# A helical minibinder against a Leptospira DUF4303 protein

The surface covered by the binder ran from a helical patch rich in aromatic residues and lysines, across a stretch of strands and loops, to a mostly polar flank. It belonged to a DUF4303 domain-containing protein from Leptospira, and the 70-residue minibinder laid two helices against it.

Target sequence: MFDVQKLANFALSEIEKFSKEHPNETFYTFAIDSSLLCMNSIEHFEKSLKEFASKSPRYYDSPDQIRKLRESPKAWAYNGFVCFRSLNVPNGSDSGPFDENLYKEHCDLDREAQEKSAYAIAMDQVLEILRQKDAFRVLKKISDFRILSAIHPS

Starting binder: MSKKLYKVLLRILHKGSREFERVLDDRIEHAEASKSEESKEIAAQLLQIRHDFRRLVFEIEVILEPKAKE

Folding the sequences together gives this model.
Amino acid sequence: MFDVQKLANFALSEIEKFSKEHPNETFYTFAIDSSLLCMNSIEHFEKSLKEFASKSPRYYDSPDQIRKLRESPKAWAYNGFVCFRSLNVPNGSDSGPFDENLYKEHCDLDREAQEKSAYAIAMDQVLEILRQKDAFRVLKKISDFRILSAIHPS
Amino acid sequence: MSKKLYKVLLRILHKGSREFERVLDDRIEHAEASKSEESKEIAAQLLQIRHDFRRLVFEIEVILEPKAKE
């Protein structure tokens, strides 16, 4: 099982550390994606859009395609600034707060079943705790700062 | 290479990408657990590879996604 409280406490601590390390960027979003904590700033989004559009102009010529870049954690400058699996004990045998077997089961499911997996439920619970604890209070961010759902931002 | 064959290749790569990311994460954790400077350099290299690979997966997803509106 996932230890949601321990994962949330770890995420809270790492988000605060990250916020203090990046005082000159303005952030617009946070997500948990593939066990990774992910963020992006307006500054890096604008830089990335120029880079991707220069390389592949026809894939970034509509608002919907630009929105996908803005909302896809894999494309962000800070995609995976911390990984939940780093909390697991490296002694090679056992349990940590991140259940690697349930995560592997999630990864093997089709998209519809993934939304109801134990991993998806646990990550949404972590996000709710982060909201309740005001985890992003130190972060310089826009007023419409968004915490994306753990599974399949659309 | 035809566009149909090209997209089939990209779908195969996309399907395998999840397992590759898991292997990368395991190697990063292993390297970060070691205290040597060589292992720290390996971990930094693997972290950069993961970052770049995830951006590549995003580019594949953009190519494979049908346009949502006319």
């Amino acid at each position: 099982m996932f230890d949601v409280q321990k994962l949330a406490n770890f995420a809270l601590s790492e988000i605060e550390k990250f916020s203090k390390e990046h005082p000159n960027e303005t952030f617009y979003t946070f997500a948990i994606d593939s066990s990774l904590l992910c963020m992006n700033s307006i500054e890096h989004f604008e830089k990335s859009l120029k880079e991707f559009a220069s390389k592949s102009p026809r894939y970034y010529d509509s608002p919907d395609q630009i929105r996908k870049l803005r909302e896809s954690p894999k494309a962000w400058a800070y995609n995976g600034f911390v990984c939940f699996r780093s909390l697991n004990v490296p002694n090679g045998s056992d349990s940590g707060p991140f259940d690697e077997n349930l995560y592997k089961e999630h990864c093997d499911l089709d998209r519809e079943a993934q939304e109801k997996s134990a991993y998806a439920i646990a990550m949404d619970q972590v996000l709710e705790i982060l909201r309740q604890k005001d985890a992003f209070r130190v972060l310089k961010k826009i007023s419409d700062f968004r915490i994306l759902s753990a599974i399949h931002p659309s | 290479m035809s566009k149909k064959l090209y997209k089939v290749l990209l779908r195969i790569l996309h399907k395998g990408s999840r397992e590759f990311e898991r292997v990368l994460d395991d190697r990063i954790e292993h390297a970060e657990a070691s205290k040597s400077e060589e292992s720290k350099e390996i971990a930094a290299q693997l972290l950069q590879i993961r970052h770049d690979f995830r951006r590549l997966v995003f580019e594949i997803e953009v190519i494979l996604e049908p346009k949502a509106k006319e």

Nothing here was measured: the structures were predicted, and each effect came from comparing one modelled interface with another. Every candidate carried one or two swaps made on the template, the best design up to that point, which changed only when a candidate surpassed it.

## The polar flank and the second helix

The first candidate carried R18L, in binder helix 1, where the arginine had rested on target C107. Predicted binding was unchanged. The leucine only grazed target K74, suggesting that the original contact contributed little.

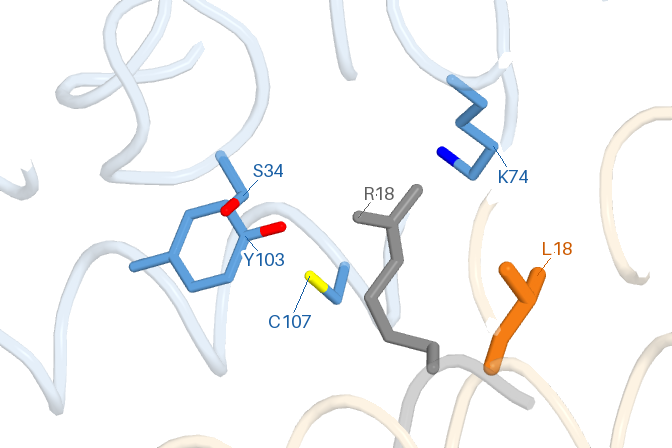
Binder swap R18L near target K74, Y103 and C107, with the old side chain in gray, the new one in orange and target residues in blue. In every panel, a dashed line is a polar contact in that particular model; a bond that most other predictions lack is treated as absent in the text.

R50M and E61W came together in helix 2. R50 had lain against target L36 and hydrogen-bonded to the G80 backbone, while E61 had just brushed target K74. The pair was predicted to be tolerated. The methionine found no stable partner, and the tryptophan settled on target K68, P153 and S154. Either both changes mattered little, or a gain offset a loss.

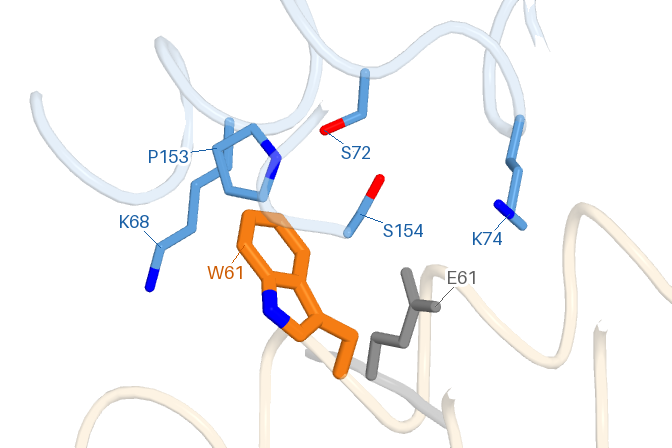
Binder swap E61W near target K68, P153 and S154.

D26Q altered a helix 1 residue with no lasting target contact, and its companion H51L removed a helix 2 hydrogen bond to the backbone of target A77. Predicted binding stayed level. Q26 remained unengaged and L51 skimmed target W76, A77 and N79, so that hydrogen bond appeared dispensable.

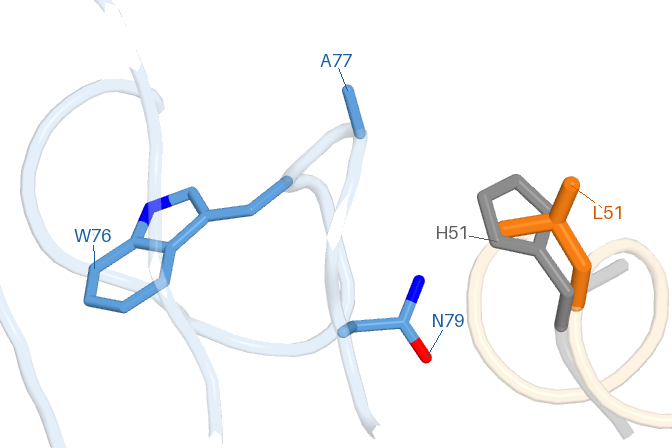
Binder swap H51L beside target W76, A77 and N79.

In the loop after helix 2, E65G removed a glutamate that had leaned on target K68 and formed a salt bridge with it. The model registered no real change in binding, although the glycine had no steady contact. Salt bridges at an interface's edge compete with water and often add little.

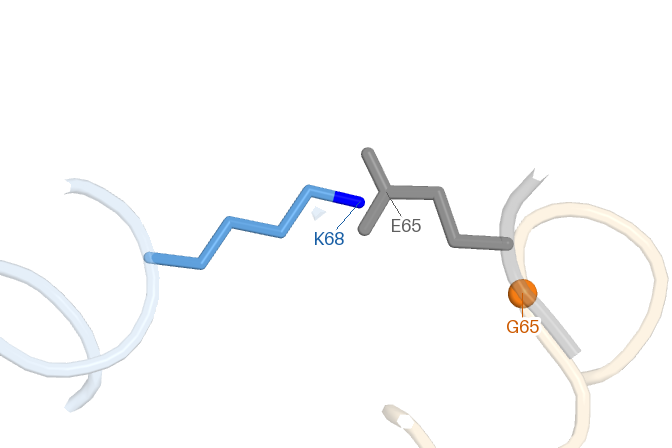
Binder swap E65G beside target K68.

H51F again replaced the histidine bonded to the backbone of target A77, and was predicted to be tolerated. The phenylalanine packed against A77 instead. Like the leucine, it suggested that this position did not need a polar side chain.

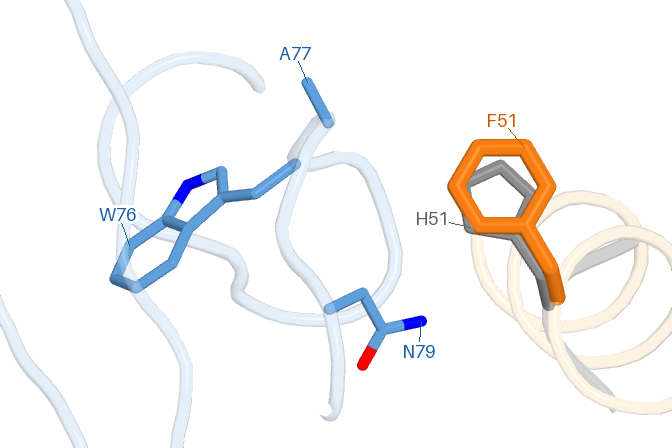
Binder swap H51F with target W76, A77 and N79.

R54K changed a well-connected helix 2 residue. The arginine had formed a salt bridge with target D33, hydrogen-bonded to N79 and packed against L36, N79 and the similarly charged K74. Predicted binding held steady. Lysine retained the D33 bridge and the packing on K74 and N79, though binder H51 lost its bond to target A77. Preserving the positive charge may have been enough.

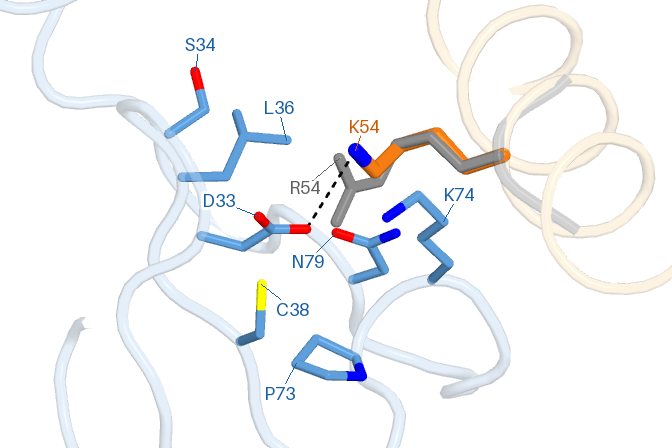
Binder swap R54K among target D33, L36, K74 and N79.

## Around target R85 and the interface edges

R22Y replaced a helix 1 arginine that had lain on target Y103. The effect on predicted binding was neutral. The tyrosine hydrogen-bonded to target E100, packed on K104 and reached R85 through a backbone hydrogen bond. These new polar contacts probably just replaced bonds to water.

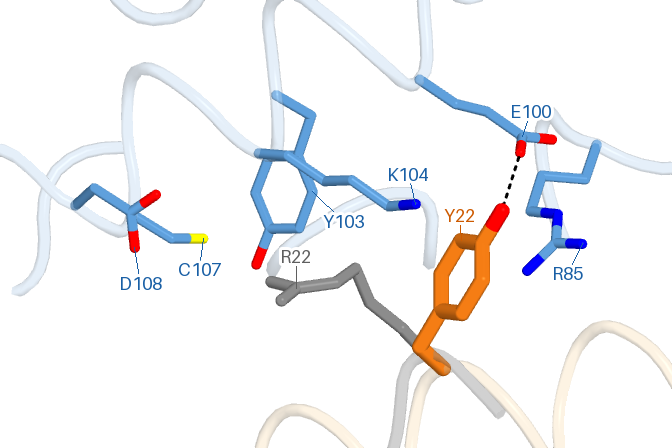
Binder swap R22Y near target R85, E100, Y103 and K104.

E21L and D25W removed two acids from helix 1. E21 had barely reached target K74, whereas D25 had packed against target R85 and formed a salt bridge with it. Together they were predicted to be damaging. L21 had no stable contact, and W25 lay on target C83 and R85. In helix 2, H51 gained contact with target N79, but R50 lost its bond to target G80, and R54 and F58 lost some packing. The bulky tryptophan may have shifted the binder, though neither swap was tested alone.

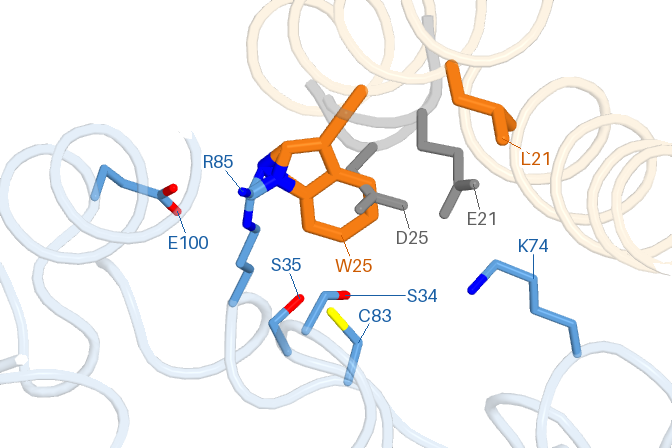
Binder swaps D25W and E21L near target K74, C83 and R85.

The next candidate paired E29A in helix 1 with E65D in the loop. E29 had rested on target R85, and E65 had packed and paired its charge with target K68. Predicted binding was improved, and this design became the template. A29 sat against target S86, while D65 kept the K68 salt bridge. Binder R22 gained a backbone hydrogen bond to target R85 as D25 lost its bridge to that residue. A small, helix-favoring alanine may have seated helix 1 better, but the credit could not be divided between the swaps.

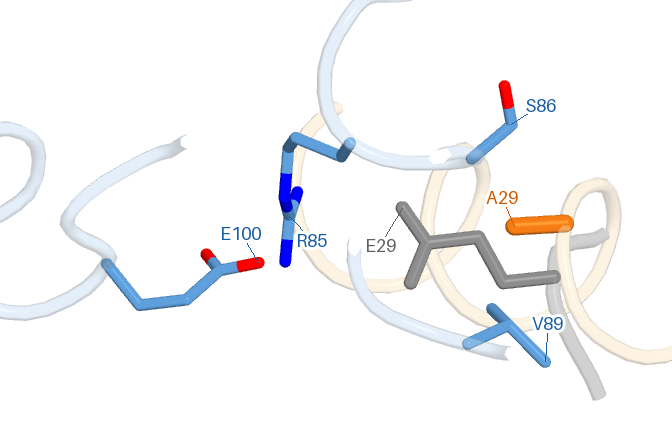
Binder swap E29A near target R85 and S86.

E59K reversed the charge of a helix 2 residue that had packed on target F52 and formed a salt bridge with K55. It was predicted to be tolerated. The lysine lost the bridge but stayed on F52, and binder D25 regained its pairing with target R85. The aliphatic stem shared by glutamate and lysine may have mattered more here than the charge.

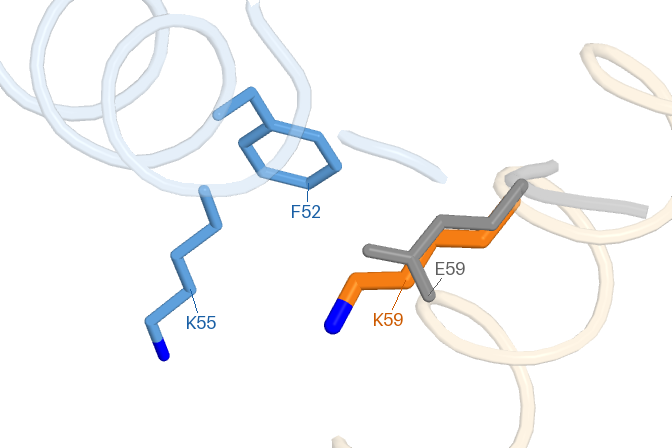
Binder swap E59K beside target F52 and K55.

A29W and A68Q enlarged two alanines, one in helix 1 against target S86 and one in the terminal loop against target Y59. Predicted binding was unchanged. W29 spread over target R85, N88, V89 and P90, with hydrogen bonds to the R85 and N88 backbone. Q68 stayed on target Y59 and bonded to target Q65. The added contact brought no evident benefit, and it showed that position 29 did not have to be small.

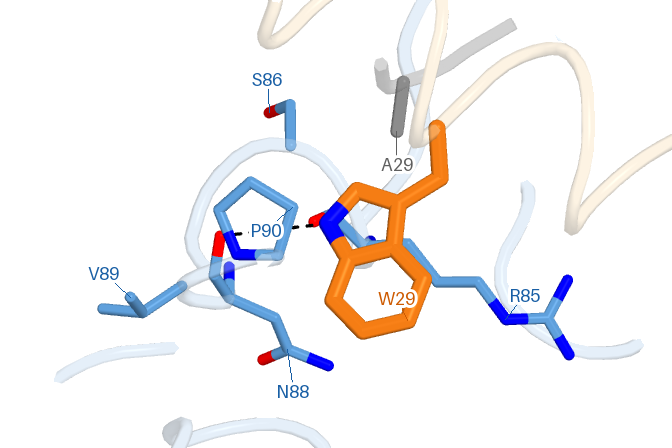
Binder swap A29W beside target R85, N88, V89 and P90.

H30F replaced a helix 1 histidine that had packed on target V89. The candidate matched the template in predicted binding. The phenylalanine hardly reached V89, so its greater hydrophobicity probably had little surface to act on.

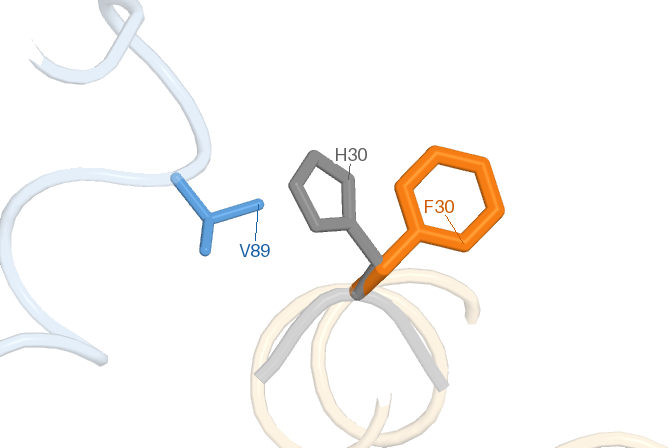
Binder swap H30F near target V89.

## The strand-and-loop center and the end of helix 2

R18S was combined with R54K. In this template R18 only skimmed target C107 and Q114, while R54 still bridged to target D33 and contacted L36, K74 and N79. The combination was predicted to be tolerated. S18 lightly touched target Y103 and C107, and K54 kept both the salt bridge and the packing. Lysine again seemed an adequate substitute.

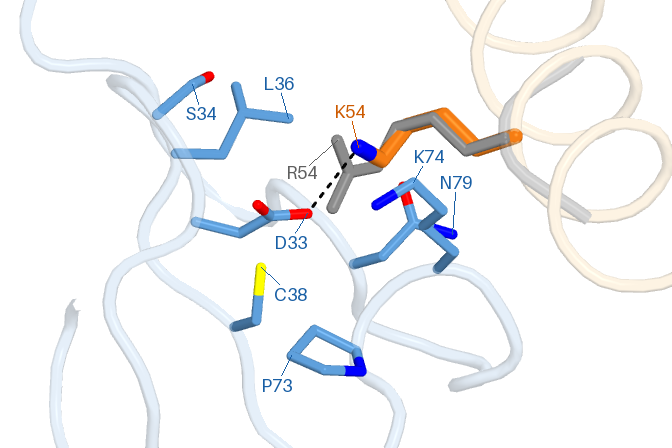
Binder swap R54K with target D33, L36, K74 and N79.

R54Q and V57T exchanged the arginine paired with target D33, and a helix 2 valine resting on target K74, for neutral polar residues. Predicted binding was reduced. Q54 packed on K74 and hydrogen-bonded to target N79 but no longer engaged D33 or L36, while T57 hydrogen-bonded to K74. Since lysine had been accepted at 54, the missing charge was a plausible cause, although the threonine may have contributed.

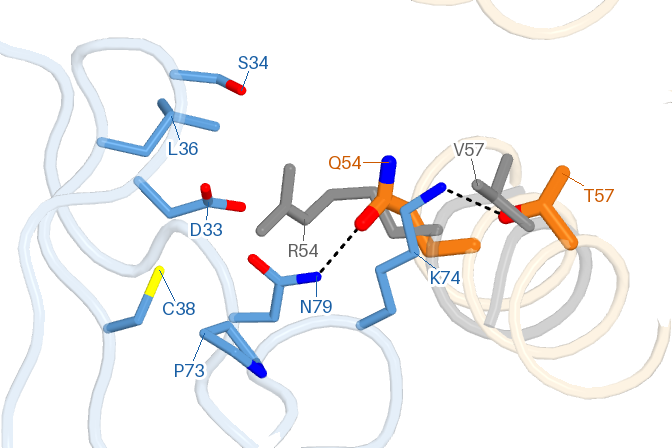
Binder swaps R54Q and V57T near target D33, L36, K74 and N79.

L64I changed a residue at the end of helix 2 that had no steady target contact. It was predicted to be advantageous and was carried into the template, joining E29A and E65D. The isoleucine also stayed clear of the target. Elsewhere, binder R18 gained packing on target Y103, R22 packed on target R85 and D25 bonded to target S35, while F58 left target F52. The contacts offered no clear explanation, though a branched side chain could have subtly altered the binder's own packing.

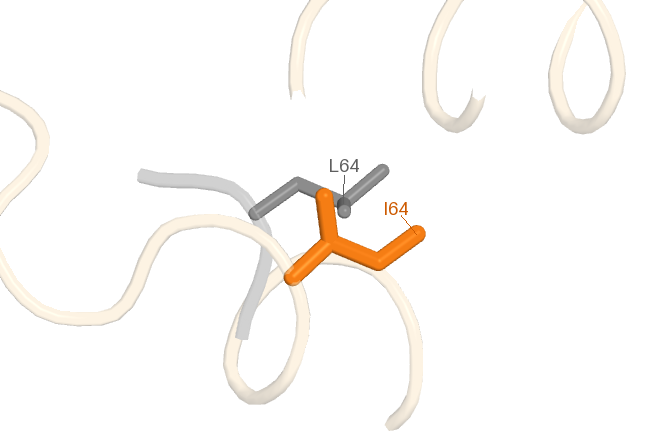
Binder swap L64I, with no target residue near enough to be drawn.

R50Y put an aromatic ring in place of the arginine that lay on target L36 and bonded to the G80 backbone. Predicted binding was sharply reduced. The tyrosine kept L36 but lost G80, and backbone hydrogen bonds linking binder H51 and R54 to target N79 disappeared, although R54 found another bond to N79. Methionine had lost the G80 bond without evident cost in an earlier paired swap, so the ring's rigid bulk was the likelier problem.

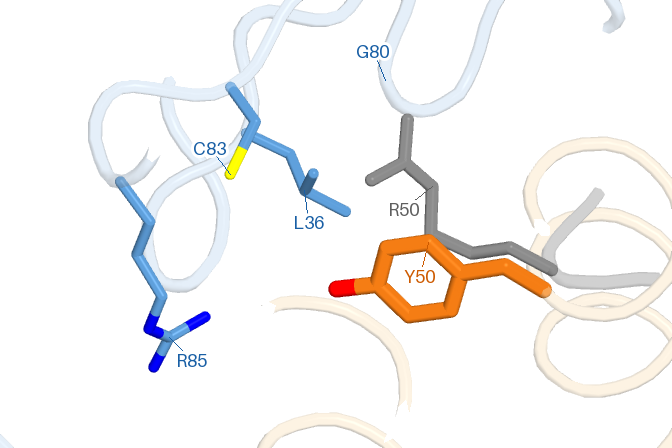
Binder swap R50Y near target L36, G80 and C83.

A29S and R50W replaced the alanine on target S86 and that same arginine between target L36 and G80. This candidate was predicted to be severely damaging. S29 barely met target R85, and W50 packed on target L36 and C83 without bonding to G80. Binder D25 lost its contact with C83, and H51 its backbone bond to target N79. The serine's share was unknown, but the resemblance to R50Y pointed to a poorly fitting ring.

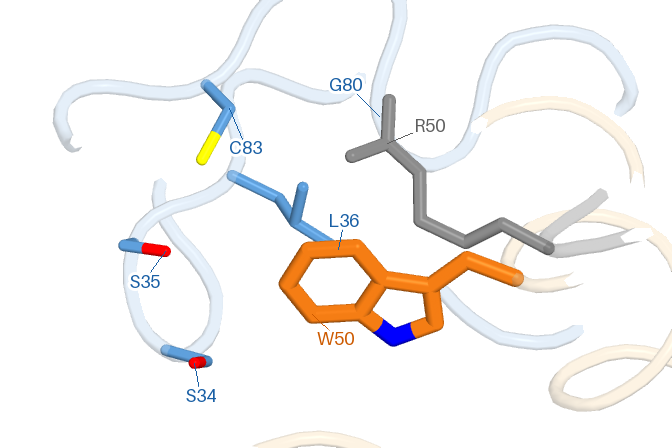
Binder swap R50W near target L36, G80 and C83.

R54L put a nonpolar residue in place of the arginine that bridged to target D33, packed on L36, K74 and N79, and bonded to the N79 backbone. Predicted binding fell steeply. Leucine retained only the K74 contact, and binder R18 lost its packing on target Y103 and C107. Taken with the lysine and glutamine variants, this suggested that the site needed a long, positive side chain able to reach D33.

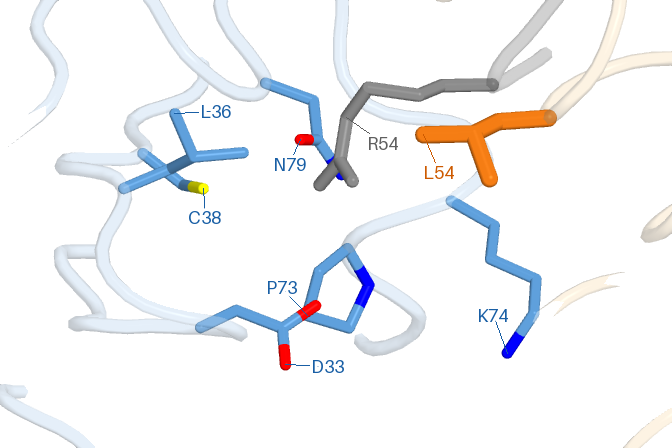
Binder swap R54L among target D33, L36, K74 and N79.

## What the target surface favored

The best design carried E29A, L64I and E65D. Its predicted binding was far better than that of the starting binder, and its interface was modelled with confidence.

Final binder: MSKKLYKVLLRILHKGSREFERVLDDRIAHAEASKSEESKEIAAQLLQIRHDFRRLVFEIEVIIDPKAKE

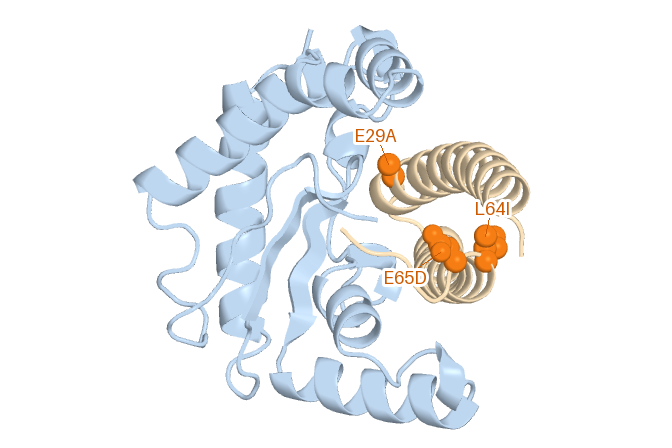
The whole final complex, with the target in pale blue, the binder in pale orange and the side chains that differ from the start as orange spheres.

The predictions favored a long cation at binder position 54, arginine or lysine, paired with target D33. At position 50 they favored a flexible side chain, with arginine bonding to the target G80 backbone and methionine tolerated in a paired swap. They also preferred isoleucine to leucine at 64, away from the target, and A29 with D65 over the original glutamates.

Other binder residues carried the modelled interface without being tested alone. R55 paired with target E51, V57 rested on target K74, F58 lay among target K68, L69, S72 and A75, and V62 and I63 covered target Y59. D25 engaged target S35, C83 and R85. These argued for keeping a cation at 55, an acid at 25 and nonpolar side chains along the end of helix 2.

Binder positions 18, 22, 30, 51 and 59 accepted different chemistry with no predicted gain. The changes that the predictions argued against were aromatic rings at 50, uncharged residues at 54, and the combination of E21L with D25W.